The target is bacterial NADH-quinone oxidoreductase subunit C.

Target sequence: MGTRYLSGLELAHRISQRLPEAVVDANPEWVEVRPDDLVEVCRFLRDDEETDFKFLSCLTAVDRLDHFEVVYHLQSFRLNQLGVLKVKVWDREEPEVPSVTSVWLGADLQEREAYDLMGIRFRGHPDLRRLFLWEGFPGHPLRKDWLAMPGQRMPGLQRFPGEPGEPDTGRG

Starting minibinder sequence: MKKIELDYVIAINQMIDVLYKEGKLSREELLEAKKVLYNVDEDDEESVKEFIELIKKLYEKENS

Predicted complex (target, then binder):
Amino acid sequence: MGTRYLSGLELAHRISQRLPEAVVDANPEWVEVRPDDLVEVCRFLRDDEETDFKFLSCLTAVDRLDHFEVVYHLQSFRLNQLGVLKVKVWDREEPEVPSVTSVWLGADLQEREAYDLMGIRFRGHPDLRRLFLWEGFPGHPLRKDWLAMPGQRMPGLQRFPGEPGEPDTGRG
Amino acid sequence: MKKIELDYVIAINQMIDVLYKEGKLSREELLEAKKVLYNVDEDDEESVKEFIELIKKLYEKENS
Repeated sequence: MGTRYLSGLELAHRISQRLPEAVVDANPEWVEVRPDDLVEVCRFLRDDEETDFKFLSCLTAVDRLDHFEVVYHLQSFRLNQLGVLKVKVWDREEPEVPSVTSVWLGADLQEREAYDLMGIRFRGHPDLRRLFLWEGFPGHPLRKDWLAMPGQRMPGLQRFPGEPGEPDTGRG
Repeated sequence: MKKIELDYVIAINQMIDVLYKEGKLSREELLEAKKVLYNVDEDDEESVKEFIELIKKLYEKENS
């Protein structure tokens, strides 16, 4: 039998039993929680016997133009189930959410990836820096407004005269 | 396709990372793959089509 998804509605119910004001929205696909409650929600979902989400299997981020979403794909191998958790970030100038590295060590590189590509900061991350691009790279290329900015280029990464180059140690 | 797509996000992200580490994807190809992966949404038919095309491209890279 394949892996089962725990409904976002069931996640919302279980979260609300422990953290009554954490849930913002939910549907069968995902649950959204307040950023201020993210770490406590994640810790609950990791430690509770009926959710047992010991792994952050994938972290992605979506640019919705007026806000960002950070999407957490959670997995329990013991219960053979998956769950999807989201937070929204409305400040495009300095987007920030709490790091979940205190909950899952596997969040380290995944948060660095989202920081690198989307420019979302993860408050409390032990060493937040770019993962795929070098530190001098202009901006965050997966943002929808990155290519519309004057002087930005497609990530072909070729250097031109006078352009900052990729350092030899630019690999993350 | 909807439920299958959610299961595939984890697997495809792992495949992208592995192919990049093995030198089978350029940095530009990695970024384009991540863009498709990050944007897939079961309610957005175009994003689903792009995700399916990504899967085909990665499979070809793995077997080349």

Every structure and every verdict on binding here comes from computation, not experiment.

## Variant 1

Binder N13 rests on target C58, E32 has no steady partner, and K34 lies against target L117 and F132 while forming a salt bridge with E113. What does N13I/E32V/K34R do?

The variant is expected to be a much weaker binder than the start, which remains the working design. No reliable pose emerges. Arginine keeps the charge, so its broader tip or either new hydrophobic residue may be responsible.

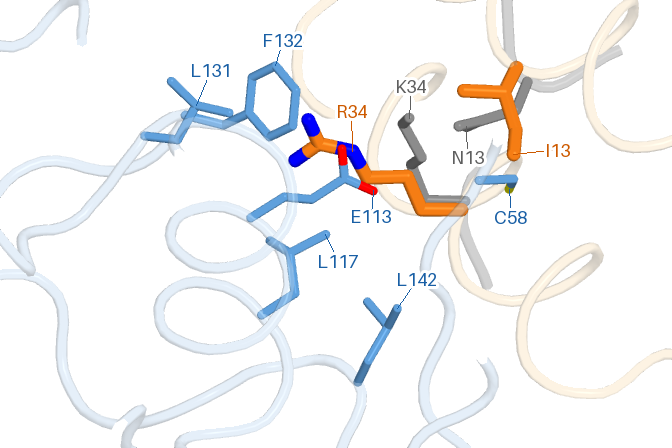
K34R and N13I are overlaid on the earlier pose, with old side chains gray, new ones orange and target residues, including C58 and E113, blue. In every panel, a dashed line is a polar contact in that particular model; the text goes by what most predictions agree on, which may be fewer bonds.

## Variant 2

Binder Y38 hydrogen-bonds to target E113, the partner of binder K34, and touches target T60, A61, M118 and L142. Binder K3 only grazes target Y5. How does K3N/K34Y/Y38L fare?

It is far inferior by the score and cannot be placed with confidence. Removing both polar partners of E113 is a plausible cause.

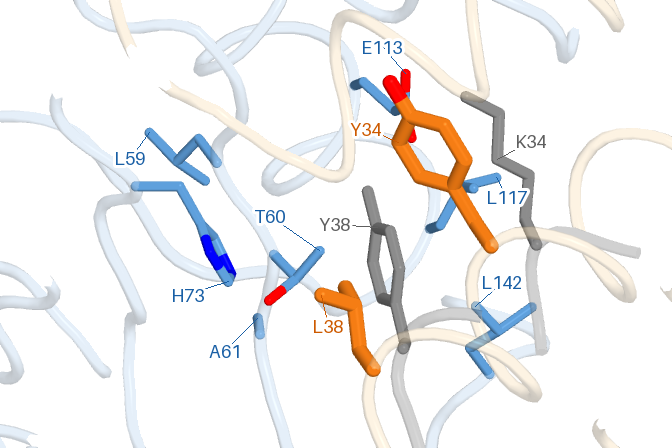
Y38L and K34Y are overlaid on the earlier pose near target T60, E113 and L142.

## Variant 3

What follows from D7N/L30S/L37Y, given that binder D7 hydrogen-bonds to target Y5, L30 leans on target F132, and L37 brushes target T60?

The variant underperforms badly in silico, leaving its position uncertain. Serine may be too small and polar to cover F132, or tyrosine may crowd T60.

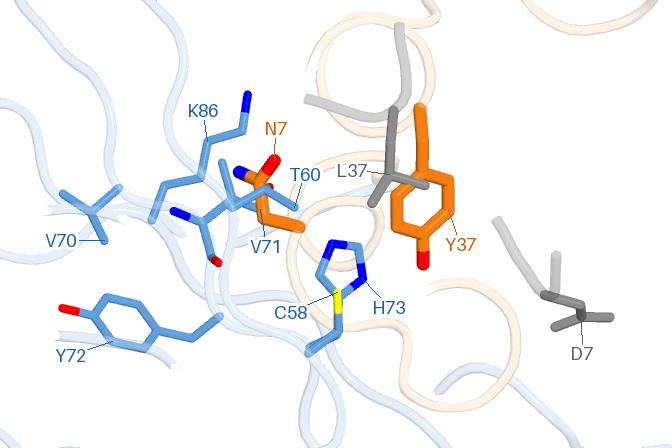
D7N and L37Y are superimposed on the earlier pose beside target T60 and H73.

## Variant 4

Binder L6 and D7 both hydrogen-bond to target Y5, while binder E42 sits near the like charge of target E29. Does L6A/D7A/E42M help or hurt?

A much weaker binder is expected, with no dependable pose. Shortening neighboring side chains in the first helix may cost more than easing the repulsion returns.

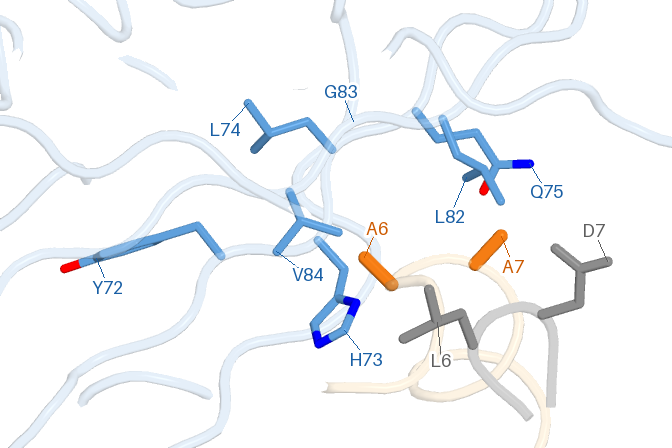
D7A and L6A appear on the earlier pose with target H73, L82 and V84.

## Variant 5

Binder V9 touches target H73, and K35 touches target L142. Binder R27 meets target W134 and L157, hydrogen-bonds to the F132 backbone and pairs with E166. Where does V9I/R27K/K35R lead?

It outperforms the start in silico and becomes the working design. I9 and R35 retain their partners, K27 keeps the hydrogen bond and salt bridge, and binder E28 now reaches target M154. The changes may refine the fit while preserving each position's chemistry, though none can be credited alone.

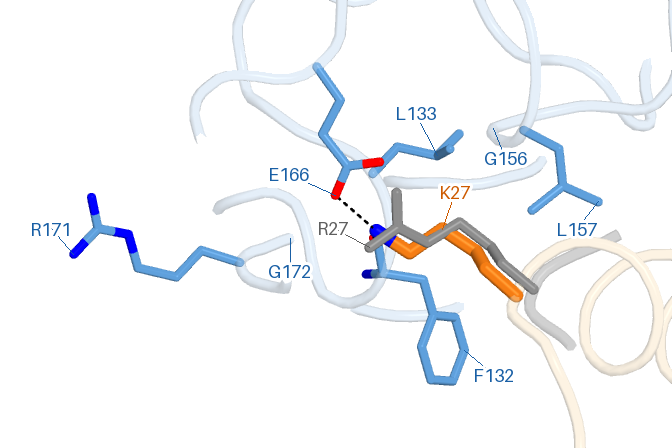
R27K is shown with target F132, L157 and E166.

## Variant 6

Binder K27 holds target F132 and E166, E28 lies against target M154 and L157, and L30 also contacts target F132. What happens with K27Y/E28Y/L30Y?

By the score it is far inferior to the working design, and its placement is unresolved. Losing the positive charge at 27 could matter, as could gathering three bulky rings on one stretch of helix.

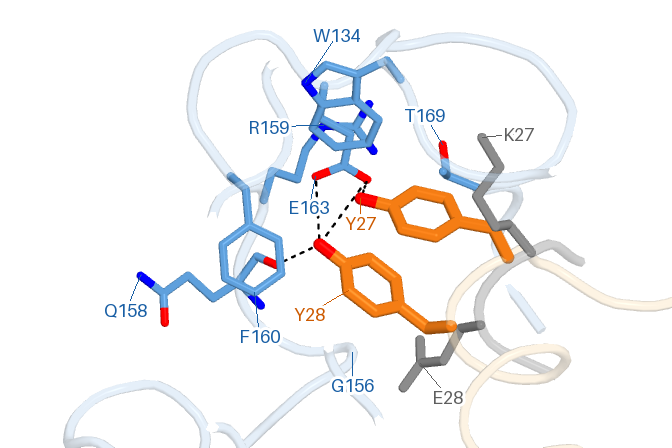
K27Y and E28Y are shown near target W134, F160 and E163.

## Variant 7

In the working design, binder L6 touches target Y5, H73, L82 and V84, and binder L31 touches target L117 and P155. What comes of L6I/L31I?

This variant is expected to be a stronger binder, and both changes join the working design. I6 meets target Y5, L82, G83 and V84, I31 settles against target L133, P141 and M154, and binder E5 picks up target Y5. Isoleucine branches closer to the backbone than leucine, which may suit one or both of these largely nonpolar patches.

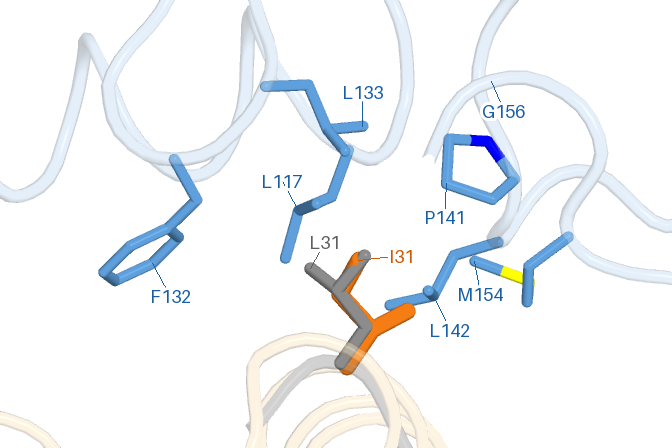
L31I is shown among target L133, P141 and M154.

## Variant 8

Binder K34 and Y38 still share target E113, while binder E22 makes no lasting contact. How does E22D/K34E/Y38F compare?

It underperforms the working design by a wide margin in silico, with no trustworthy pose. Glutamate would repel E113, and phenylalanine lacks the hydroxyl that bonds to it, so either could explain the drop.

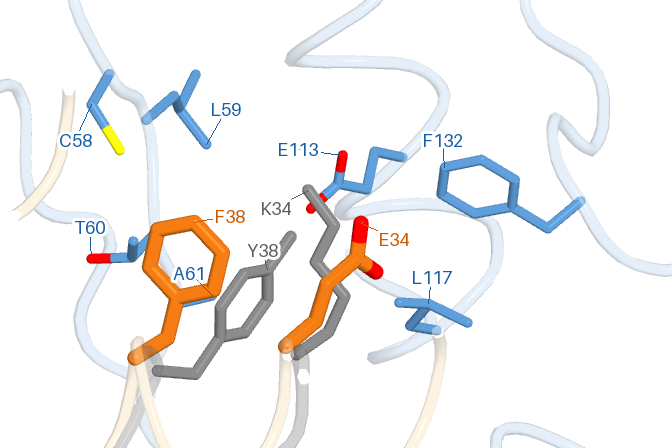
Y38F and K34E are overlaid on the earlier pose around target T60, E113 and L117.

## Variant 9

What about N13D/L30I/E60R, where binder N13 contacts target C58, L30 contacts target F132, and E60, in the binder's third helix, has no steady partner?

It is expected to be a far weaker binder, and no clear arrangement is found. Aspartate may be unwelcome near an acidic part of the target, or isoleucine may fit F132 less well.

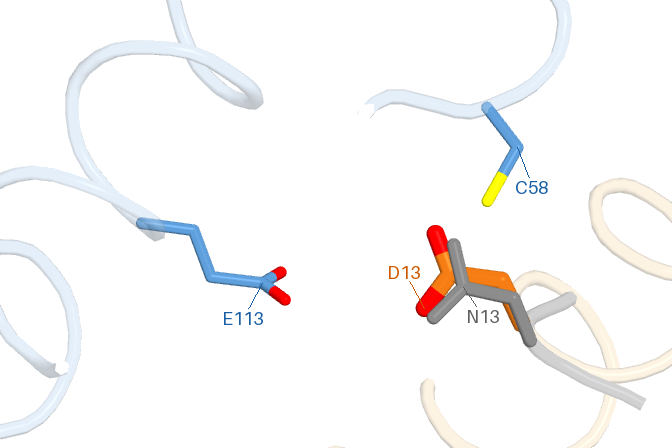
N13D is set on the earlier pose beside target C58 and E113.

## Variant 10

Binder E28 and I31 both touch target M154, with I31 also reaching target L133 and P141, and binder K34 pairs with target E113. What is the effect of E28L/I31L/K34E?

The result is far inferior by the score and lacks a reliable pose. Leucine at 31 was compatible with the earlier complexes, so the charge reversal at 34 is a likelier culprit.

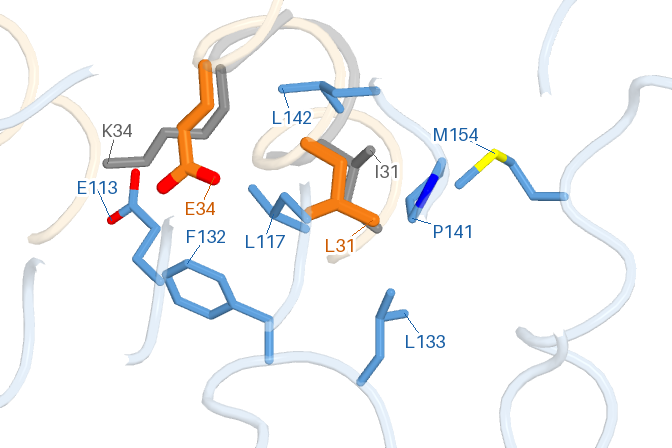
I31L and K34E appear on the earlier pose with target E113, L133 and M154.

## Variant 11

Binder D17 sits close to the like-charged target E113, and binder E28 rests on target M154. Which way does D17S/E28Y move the design?

It is about level by the score, so neither change is kept. S17 has no steady contact, while Y28 hydrogen-bonds to the target's M154 backbone and touches L157, R159 and F160. Binder K27 gains a salt bridge to target E163, and binder I31 trades target M154 for F160. The added contacts do not explain the flat result.

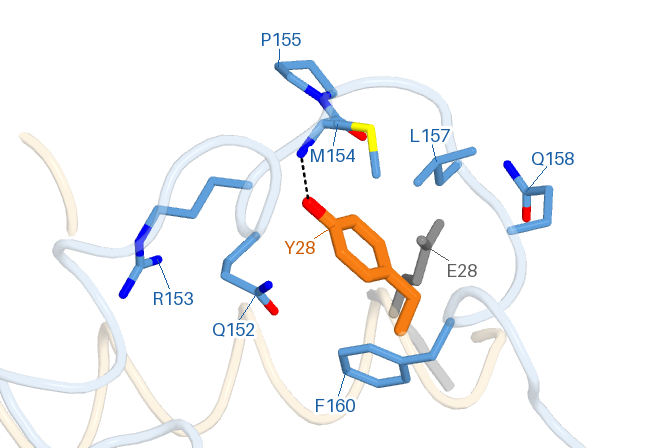
E28Y is shown with target M154, L157 and F160.

## Variant 12

Binder I6 covers target Y5 and L82 through V84, I9 meets target H73, and K27 bonds to target F132 and E166. How does I6Q/I9N/K27L turn out?

In silico, it underperforms severely. Q6 keeps only Y5, N9 loses its hold, and L27 touches F132 without either polar bond. Binder I31 also slips from target L133. Polar residues probably pack poorly on the target's strands, and leucine cannot replace lysine's charge.

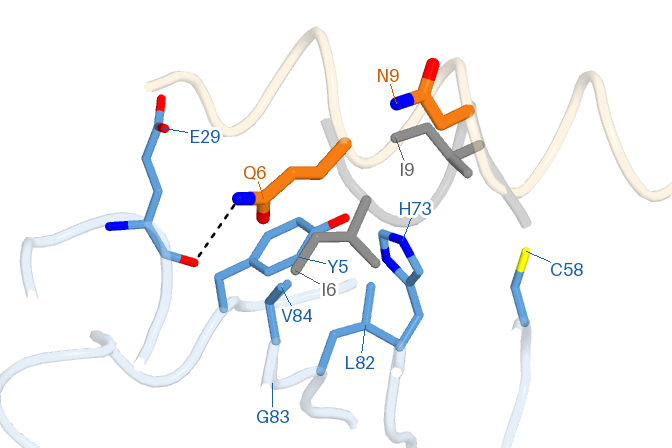
I6Q and I9N are shown against target Y5, H73 and L82.

## Variant 13

Binder Y38 spans target T60, A61 and L142 and bonds to E113, while binder I6 lies between target Y5 and the L82 strand. What does I6L/Y38H bring?

The variant is expected to be a much weaker binder. L6 touches only Y5. H38 keeps T60 and L142 but hydrogen-bonds to the A61 backbone instead of E113. Histidine may be too short to reach that carboxylate, although reduced packing at 6 could contribute.

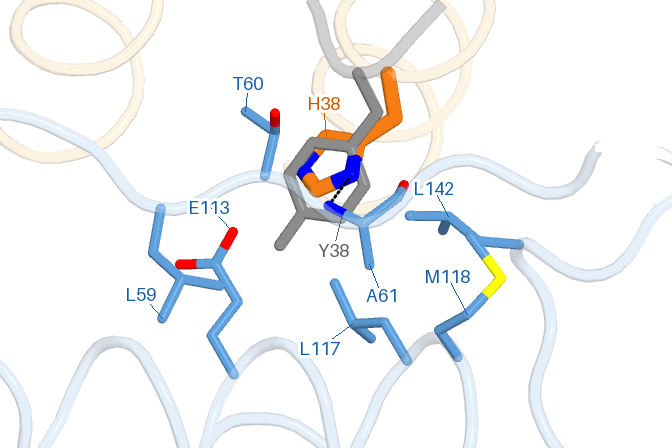
Y38H is shown beside target T60, A61 and E113.

## Variant 14

Binder I10 sits on target S57 and H73, Y20 on target F132, and E28 on target M154. How does the design respond to I10N/Y20H/E28K?

It becomes far inferior by the score, with no convincing placement. More polar residues at 10 and 20 plausibly weaken the packing of the first helix, though the charge reversal is not tested separately.

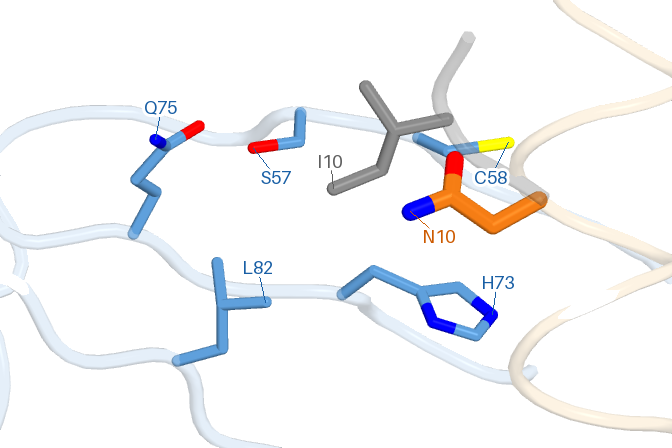
I10N is shown near target S57, H73 and L82.

## Variant 15

What should be expected of D7Q/K34W/R35F, when binder D7 skims target T3, Y5 and L82, K34 pairs with target E113, and R35 touches target L142?

It underperforms heavily in silico, and its pose is uncertain. Aromatic rings could cover nonpolar surface, but these remove two positive charges and may be too bulky here.

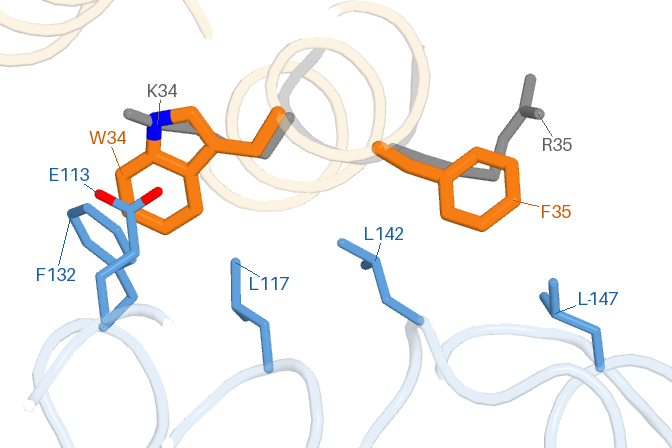
K34W and R35F are superimposed on the earlier pose near target E113, F132 and L142.

## Variant 16

Target E113 takes a salt bridge from binder K34 and a hydrogen bond from binder Y38. What if K34Y/Y38R exchanges the positions of charge and ring?

A far weaker binder is expected, and no credible pose results. The site seems to need each group in its own place.

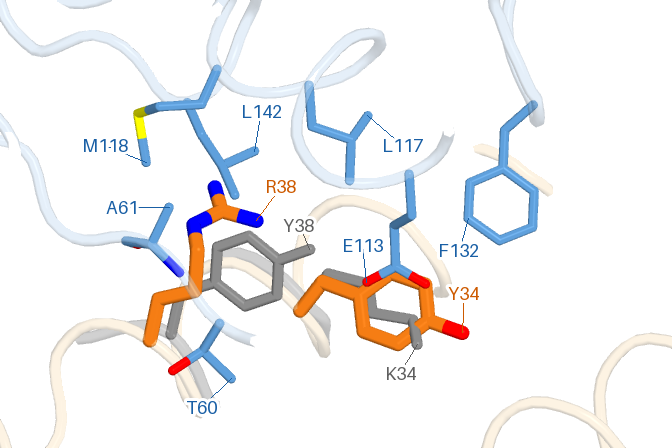
Y38R and K34Y are overlaid on the earlier pose with target T60, E113 and L117.

## Variant 17

Binder E5 and I6 both contact target Y5, and I6 extends to target L82, G83 and V84. Where does E5L/I6A land?

It performs about the same in silico, and the working design stands. L5 has no steady partner, A6 only brushes target Y5 and L82, and binder I10 gains contact with target L82. That contact may compensate, and it appears that bulk at 6 is dispensable.

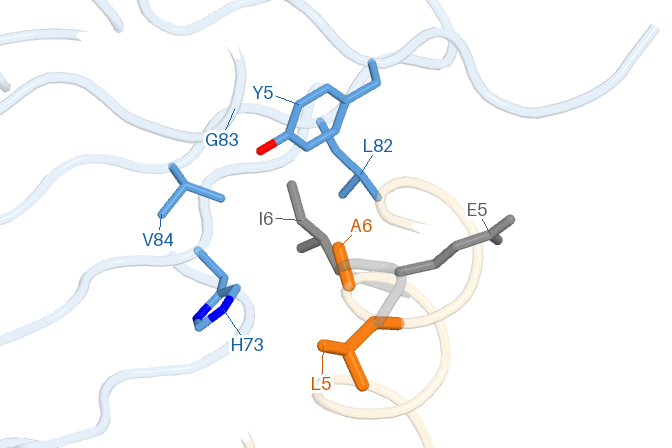
I6A and E5L are shown with target Y5, L82 and V84.

## Variant 18

Binder I9 rests against target H73, while G23 lies in a binder loop. What does I9Q/G23T do?

It is greatly inferior by the score and cannot be positioned reliably. Glutamine may sacrifice nonpolar packing, or threonine may strain a turn that relies on glycine's flexibility.

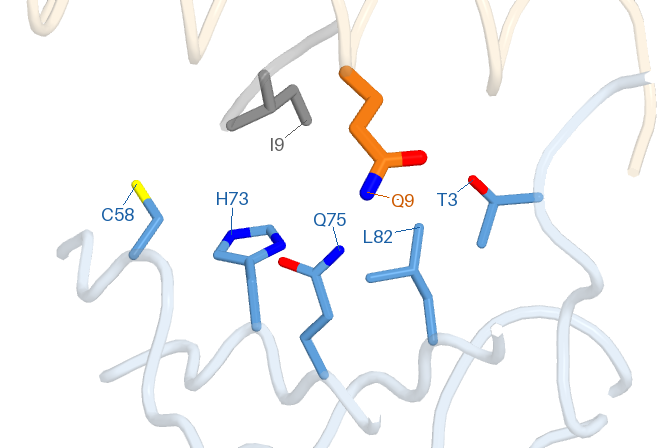
I9Q is set on the earlier pose near target C58, H73 and Q75.

## Variant 19

Binder K27 engages target F132, L157 and E166, and binder I31 nestles among target L133, P141 and M154. How does K27D/I31E fare?

It is expected to be a much weaker binder, without a dependable pose. Aspartate probably repels E166, while glutamate would put a charge into a hydrophobic patch.

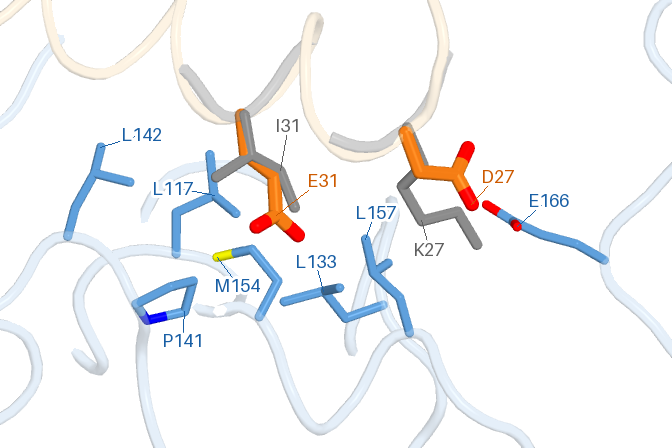
I31E and K27D appear on the earlier pose with target L133, M154 and E166.

## What the target wants

The best design carries L6I/V9I/R27K/L31I/K35R, from variants 5 and 7, and is far superior to the start by the score.

Final sequence: MKKIEIDYIIAINQMIDVLYKEGKLSKEELIEAKRVLYNVDEDDEESVKEFIELIKKLYEKENS

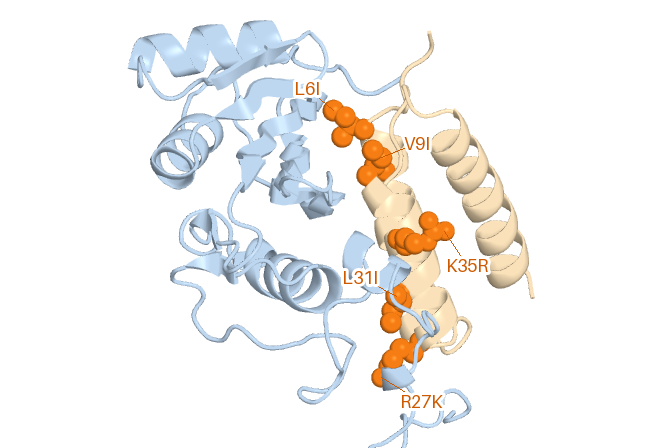
The whole final complex has the target in pale blue, the binder in pale orange and the changed side chains as orange spheres.

The predictions favor a second helix that presents K34 and Y38 to target E113, pairing a positive charge with a hydroxyl-bearing ring. Every variant that alters either falls far behind, although always alongside other changes. That helix also appears to need a positive residue at 27 for target E166, leucine at 30 for target F132, and a hydrophobic residue at 31, where isoleucine meets target L133, P141 and M154. Binder R35 lays a long side chain against target L142.

On the binder's first helix, the predictions favor nonpolar residues at 9 and 10 against target H73, with N13 and Y20 retained against target C58 and F132. Binder positions 6, 17 and 28 seem more forgiving. The changes to avoid are acids facing the target's glutamates, polar groups in the nonpolar contacts, and aromatic rings in place of the salt-bridging lysines. Both predicted gains come from adjusting side-chain shape while keeping charge and hydrophobic character.